The most distinctive residue at this site is the target's only histidine, which sits on a helix at one end of a hydrophobic patch of proline, methionine, alanine and leucine. The target is 2-dehydro-3-deoxy-phosphogluconate aldolase from Gammaproteobacteria, and the binder is a 76-residue minibinder. Every structure here is modelled, and every verdict on binding is a prediction drawn from that model, not a measurement.

Target sequence: MKNWKTSAEAILTTGPVVPVIVVNKLEHAVPMAKALVAGGVRVLEVTLRTACAMDAIRAIAKEVPEAIVGAGTVLNPQQLAEVTEAGAQFAISPGLTEPLLKAATEGTIPLIPGISTVSELMLGMDYGLKAFKFFPAEANGGTQKRCRRLPGRSLRYVSARPAASLRQTIVTIWR

Starting binder: DDDDDEEELKKLLKEIAKAAKEIKKFIKKNDDFKNPKELSPNLEIEVKVKGKNIEVTFIIKAGKPVKTSDGIIFIV

Co-folded model of the target and the binder:
Amino acid sequence: MKNWKTSAEAILTTGPVVPVIVVNKLEHAVPMAKALVAGGVRVLEVTLRTACAMDAIRAIAKEVPEAIVGAGTVLNPQQLAEVTEAGAQFAISPGLTEPLLKAATEGTIPLIPGISTVSELMLGMDYGLKAFKFFPAEANGGTQKRCRRLPGRSLRYVSARPAASLRQTIVTIWR
Amino acid sequence: DDDDDEEELKKLLKEIAKAAKEIKKFIKKNDDFKNPKELSPNLEIEVKVKGKNIEVTFIIKAGKPVKTSDGIIFIV
Repeated sequence: MKNWKTSAEAILTTGPVVPVIVVNKLEHAVPMAKALVAGGVRVLEVTLRTACAMDAIRAIAKEVPEAIVGAGTVLNPQQLAEVTEAGAQFAISPGLTEPLLKAATEGTIPLIPGISTVSELMLGMDYGLKAFKFFPAEANGGTQKRCRRLPGRSLRYVSARPAASLRQTIVTIWR
Repeated sequence: DDDDDEEELKKLLKEIAKAAKEIKKFIKKNDDFKNPKELSPNLEIEVKVKGKNIEVTFIIKAGKPVKTSDGIIFIV
């Protein structure tokens, strides 16, 4: 995308993982970002689901320049503009629409939209997007999630059975 | 109370930093995530560190980008 300051690929490959973050108290945003960076994770997706989310993005962008802060749960062109103005370096959406895709092509930060079907992928590709977040569709082959604790913590992780049909379809059609 | 929030925050920040470091080491050691195959099962691991005012969810996917005639498609 010619107006994007950084490609979606460059952001997604910067670090080992992009955590999804919910912050309910503004004063905790910068310390949290610094903790993640200290642990070796600098690409941060802050969701727009809390009242302080926009201010949190702004604070992290200003005070933690070593972090690559982006916005999650971006639903429409207005929110994309707001997170861009706040200093987000990327935006993630749970789905895609033509208005959002058009706004992304005219904006300065990459959009990484959620997809579940080939039609959604084709629509995003028609607008020139090359990176997508896959949401496994339960009806399209099922997803199994398993929770386990990592040693020494009350941490969980889940193994999801892939939506192998979408990935195989993409390889068959475009390879 | 705000003092309780700051004490919880200190503990949670240590957990966040440790989880990030452990996840980085896990990815480097695990062949399914370090060197994913193009058609490998789309394995997803979720690690959640949750406190009163912060929730951090690490989502780790083992999947190779699908290459198209128009470029590379990343599925995150």

The binder's first helix lays L9 against that histidine, target H28, and covers the adjoining patch with L13, I16 and A17. Its first two strands form backbone hydrogen bonds with target strands, around V158 and V20 respectively. Each variant is built on the best design so far, the incumbent, and compared with it. Mutations always refer to the binder.

## Variant 1

L9F+E46N is predicted to bind better and becomes the incumbent. Leucine 9 reaches only target H28, whereas the broader phenylalanine also covers P31, and both rings are natural partners for an aromatic side chain. In the first strand, N46 gives up the glutamate's backbone bonds to target Y157 and V158. Binder I54 and F74 gain packing on target V23 and L12, while binder D5 loses its salt bridge to target K25. Added nonpolar contact may explain the gain, but neither mutation is tested alone.

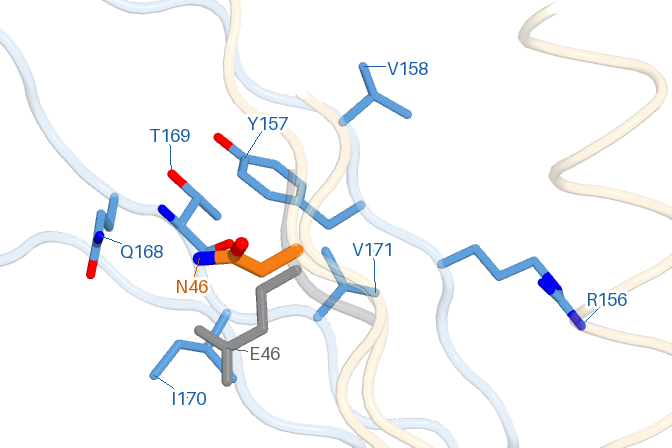
E46N near target R156, Y157 and V158, with the old side chain gray, the new one orange and target residues blue. Each close-up shows one of several predicted models, with close polar atoms joined by dashes; the text counts only contacts that most of the models share.

## Variant 2

I54L+F74Y is predicted to be neutral, so the incumbent stays. In the second strand, L54 keeps target V23 and M32 but lets go of H28. In the fourth, Y74 retains packing on target E9 and A131 and backbone bonds to K130 and F132, losing L12 and T13. Together, these conservative swaps appear tolerable.

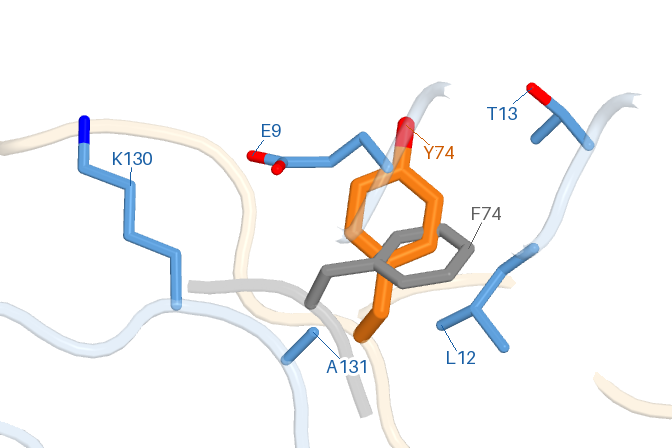
F74Y beside target E9, L12, T13, K130 and A131.

## Variant 3

K48L+N53G+I75K comes out far behind in the prediction. Glycine at loop position 53 trades packing on target K25 for a backbone bond, and K75 gains backbone bonds to target F132 and F134. L48 only grazes the target. The binder shifts, and its I73 leaves target L121 and M125. A looser loop or a charge beside two phenylalanines could each be costly.

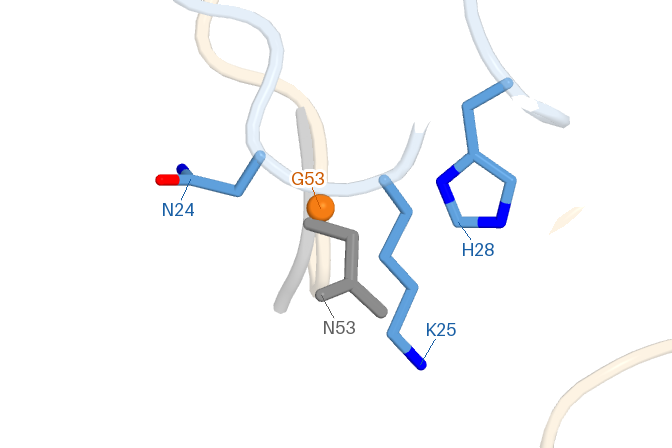
N53G beside target N24, K25 and H28.

## Variant 4

I45P+V49Y+N53F is expected to be a much weaker binder. The model cannot place it reliably, so there are no new contacts to interpret. Proline removes a backbone hydrogen bond donor from the first strand, and phenylalanine replaces a polar residue that met target N24 and K25. Either could disturb binding, as could the added bulk at 49.

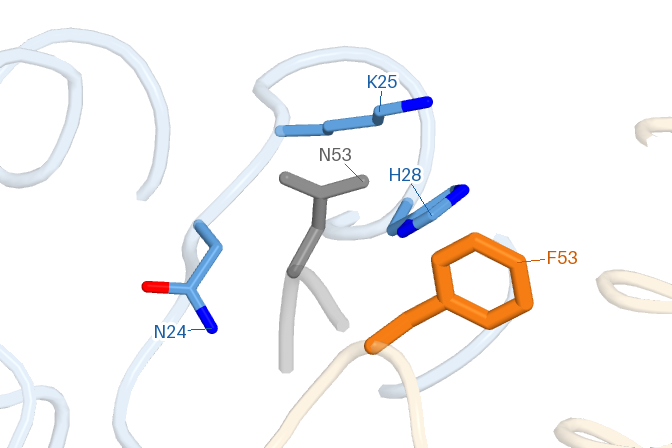
N53F shown with target N24, K25 and H28.

## Variant 5

With L43I+K61F+V76Y, the design is predicted to bind far worse. Position 43 remains off the interface, and Y76 repeats the valine's contacts. The larger change is at loop position 61, where lysine's hydrogen bond to the target F134 backbone gives way to phenylalanine packing on target L12, V18 and K133. The binder helix also loses contacts with target A35, G39 and P16, suggesting that the new packing comes at a price elsewhere.

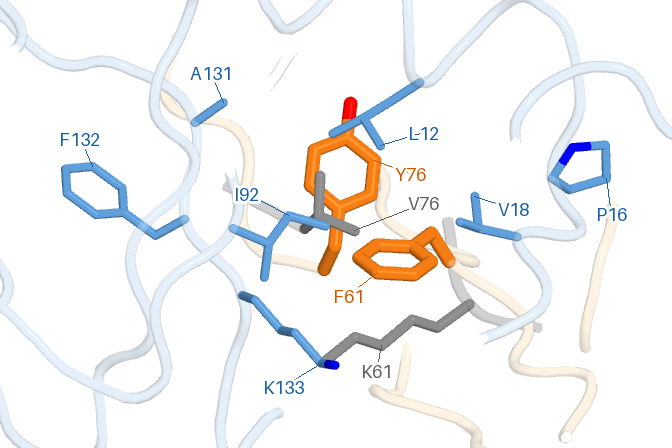
V76Y and K61F among target L12, P16, V18, F132 and K133.

## Variant 6

F9L+E15R+I45V is expected to hurt. Restoring leucine at 9 gives up target P31, and as the binder shifts, the contacts with target V23 and L12 gained in variant 1 disappear. R15 has no lasting partner, and V45 hardly reaches the target. This fits a preference for phenylalanine at 9 without isolating it.

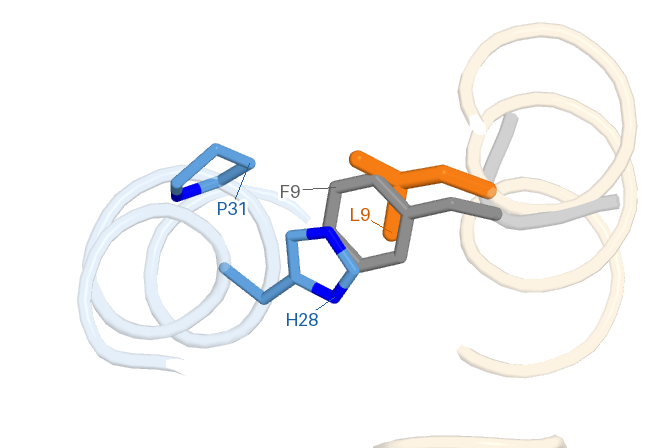
F9L against target H28 and P31.

## Variant 7

F9N+A17Y+I73Y is predicted to be deleterious. N9 hydrogen bonds to target H28 but no longer covers P31, and the bulky Y17 meets target A38 and G39 instead of A35. Y73 leaves target L121 and M125 for E9 and A131, the former partners of binder F74. The fourth strand thus seems to slip by one residue.

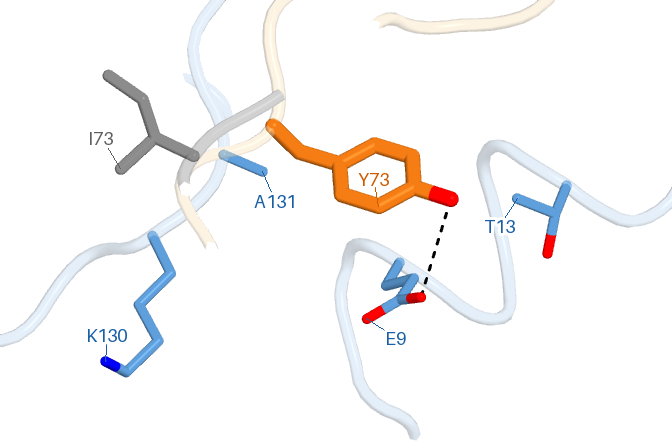
I73Y near target E9, T13, K130 and A131, with the old binder laid onto the new pose.

## Variant 8

L39N+G63I+F74Y comes out ahead in the prediction, and all three mutations carry forward into the new incumbent. Loop position 39 has no stable contact before or after. I63 puts a hydrophobic side chain on target L12, where glycine offered nothing, while Y74 again releases L12 and T13. Binder N42, E44 and N46 also gain backbone bonds to target A163, R161 and S159. Since F74Y was part of a neutral pair earlier, the new loop contact and strand pairing are plausible explanations, though no mutation is isolated.

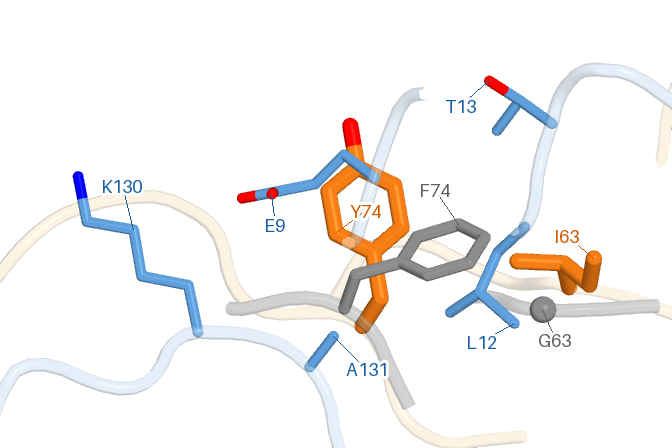
F74Y and G63I near target E9, L12, T13 and A131.

## Variant 9

N53D+K61Y is predicted to bind much worse. Locally both look attractive: D53 forms a salt bridge with target K25, and Y61 packs against and hydrogen bonds to target K133, where the lysine only brushed F134. However, the binder shifts, its I16 and A17 leave target A35, and its K24 moves from target P16 to G40. Unseating the helix may outweigh the local gains.

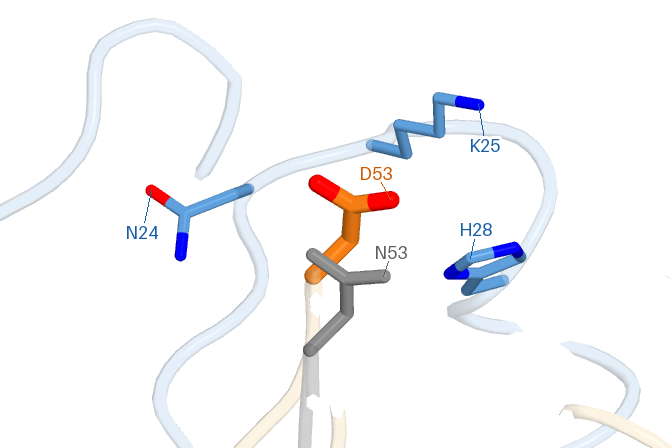
N53D beside target N24, K25 and H28.

## Variant 10

The prediction puts A17E+S40A+K61Y behind the incumbent. The longer, charged E17 rests on target A38 instead of A35, loop residue A40 just reaches target R167, and Y61 again engages target K133. The binder moves and loses its backbone bonds to target R161 and A163, which may matter more than the added contacts.

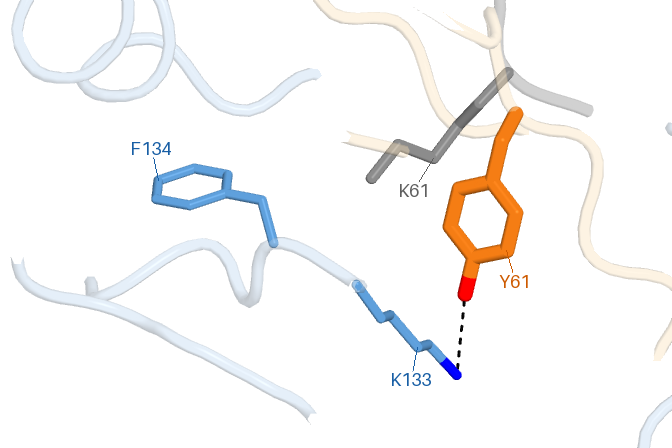
K61Y next to target K133 and F134.

## Variant 11

I54L+K61Y+I72P is expected to be a weaker binder. L54 exchanges target H28 for V23, Y61 now lies against target V18 with a backbone bond to P16, and position 72 stays marginal. Binder L13 and I16 both lose target A35, again hinting at a less well seated helix.

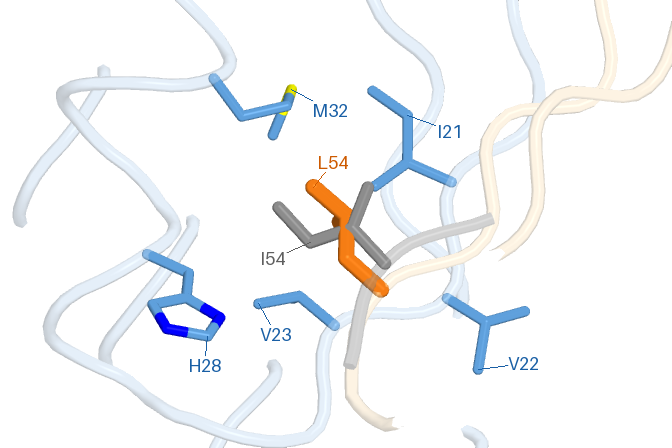
I54L among target I21, V22, V23, H28 and M32.

## Variant 12

A17E+N53D+K61Y is predicted to be deleterious. Each new side chain adds contacts: E17 with target A38, D53 with target H28, and Y61 with target L12, V18 and K133. Yet the first strand loses its bonds to target R161 and A163, and binder K24 leaves target P16. Extra packing apparently does not compensate.

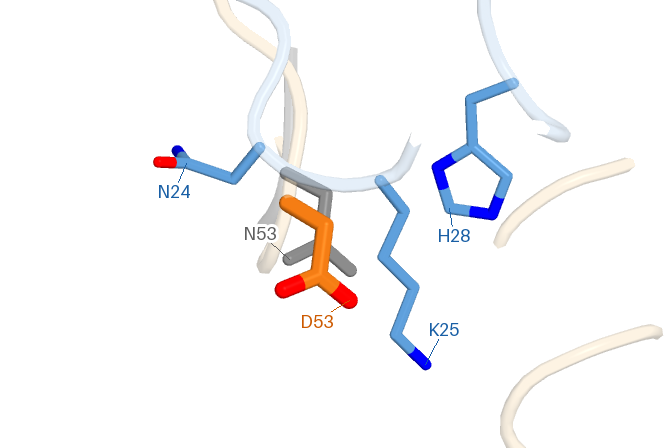
N53D shown with target N24, K25 and H28.

## Variant 13

Combining N53D+I54L+K61Y is expected to hurt. D53 pairs with target K25, L54 trades target H28 for V23, and Y61 rests on target K133, while contacts with target A35, P16 and A163 are lost. The penalty is smaller than for N53D+K61Y alone, although the contacts do not make clear why.

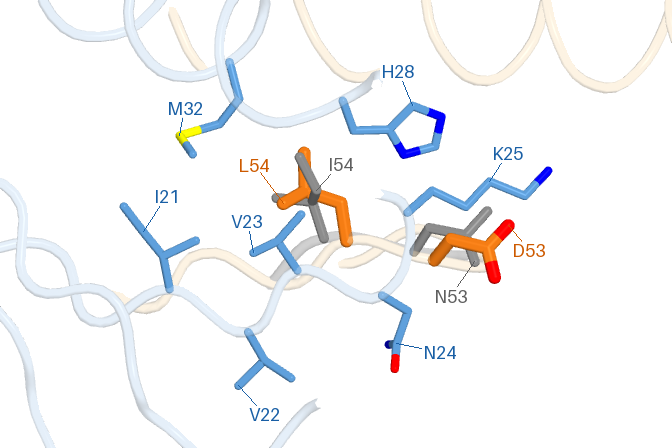
N53D and I54L near target V23, N24, K25, H28 and M32.

## Variant 14

N42L+N53D comes out far behind in the prediction. D53 makes its salt bridge to target K25. In the first strand, L42 packs against target R161 and abandons the asparagine's backbone bond to A163, while binder E44 loses both its packing and backbone bond with R161. Leucine may be competing with E44 for that arginine, although the backbone bond also vanishes in variants that keep N42.

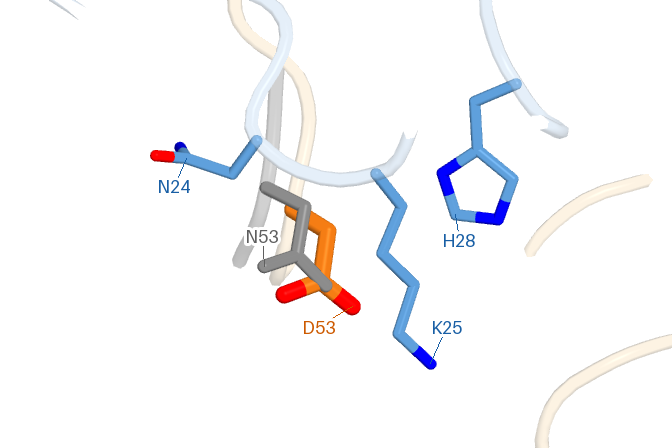
N53D next to target N24, K25 and H28.

## Variant 15

I23M+N53D+K64S is expected to be a far weaker binder. The longer M23 reaches from the helix to target L150, D53 again pairs with target K25, and loop residue S64 replaces lysine's packing on target R167 with a hydrogen bond. The backbone bonds to target R161 and A163 disappear, as does the grip of binder K24 on target P16, and these losses may dominate.

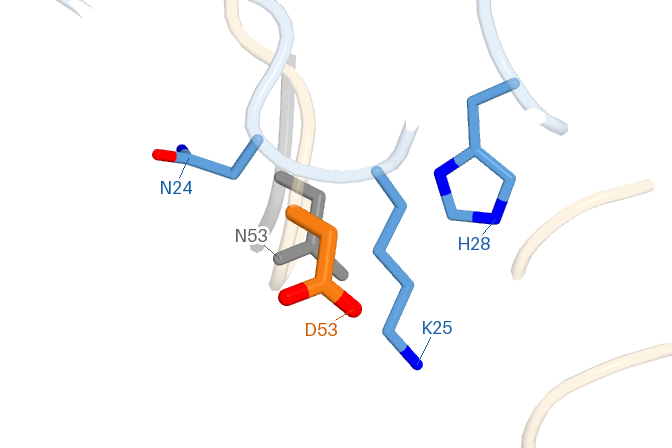
N53D with nearby target N24, K25 and H28.

## Variant 16

F9Y+A19H+I45L is predicted to be strongly deleterious. Y9 still covers target H28 and P31 and adds a hydrogen bond to the H28 backbone. Neither H19 nor L45 holds a steady contact. The binder shifts, with its I16 leaving target A35 and its K24 and I27 leaving target P16. The hydroxyl might redirect the helix, or the other two mutations might alter the binder's own packing.

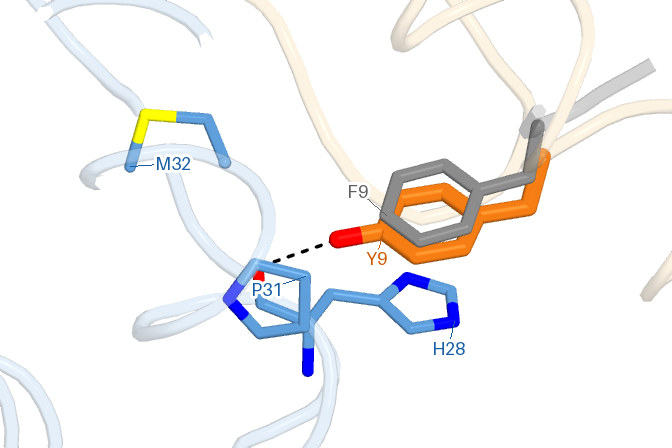
F9Y against target H28, P31 and M32.

## Variant 17

A17R+I27L+Y74L is predicted to bind worse. R17 keeps target A35 and adds A38, L27 keeps target P16, and L74 preserves its strand pairing while adding target L12. Binder I63 and K64, however, lose target L12 and R167. One reading is that L74 takes over L12 at that loop's expense.

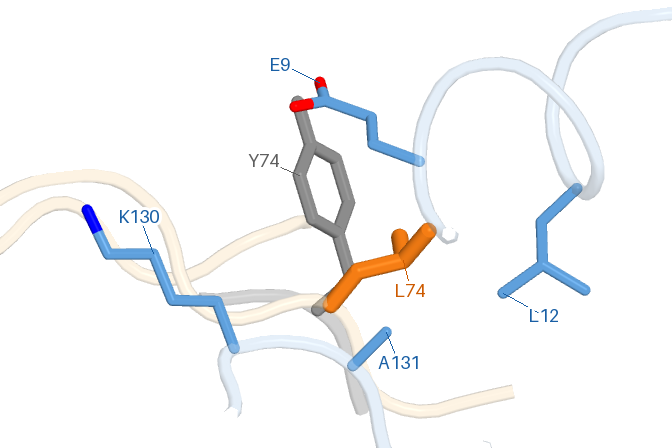
Y74L beside target E9, L12, K130 and A131.

## Variant 18

I45K+N53D+I54L comes out behind in the prediction. K45 loses the isoleucine's light contact with target V158 to A160, D53 pairs with target K25, and L54 swaps target H28 for V23. The bonds to target R161 and A163 are lost again. Lysine favors strands less than isoleucine does, which could contribute.

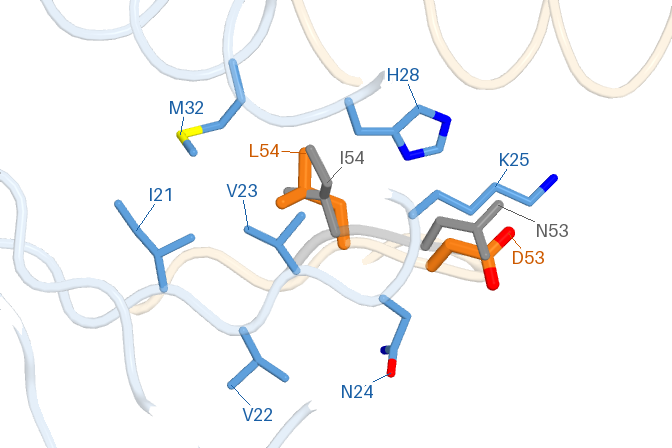
N53D and I54L among target V23, N24, K25, H28 and M32.

## The best design and what the target wants

The best design is variant 8, which carries L9F+L39N+E46N+G63I+F74Y and is predicted to bind far better than the starting binder.

Final binder: DDDDDEEEFKKLLKEIAKAAKEIKKFIKKNDDFKNPKENSPNLEINVKVKGKNIEVTFIIKAIKPVKTSDGIIYIV

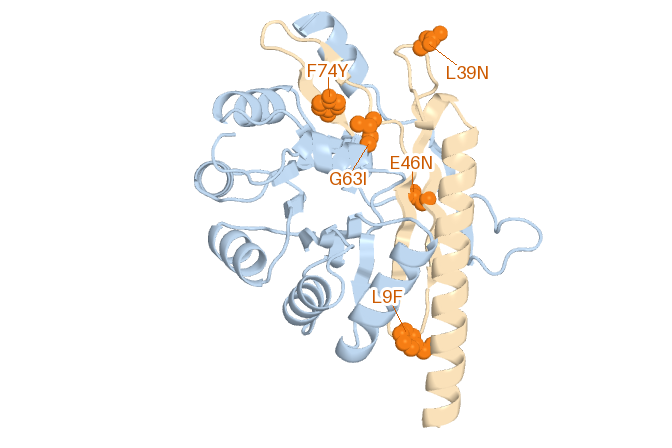
The whole final complex, with the target pale blue, the binder pale orange and side chains that differ from the start as orange spheres.

The predictions favor a binder helix with phenylalanine at 9 over target H28 and P31, aliphatic side chains at 13 and 16 on the hydrophobic patch, and small alanines at 17 and 20 against target A35 and G39. Binder K24 and I27 hold the far end on target P16.

They also favor extensive strand pairing: binder 42 to 48 along target A163 to Y157, binder 55 and 57 on target V22 and V20, and binder 74 and 76 on target K130 to F134. Hydrophobic side chains at binder 54, 56, 58, 73 and 75 pack around these bonds, with an aromatic at 74 and isoleucine at 63 reaching target L12.

Every variant that replaces binder A17, I45, N53 or K61 is predicted to bind worse, though always alongside other mutations. The predictions therefore argue against large residues at 17, aspartate at 53 and aromatics at 61, and more generally against any new salt bridge or packing contact that comes with a displaced helix or lost strand pairing.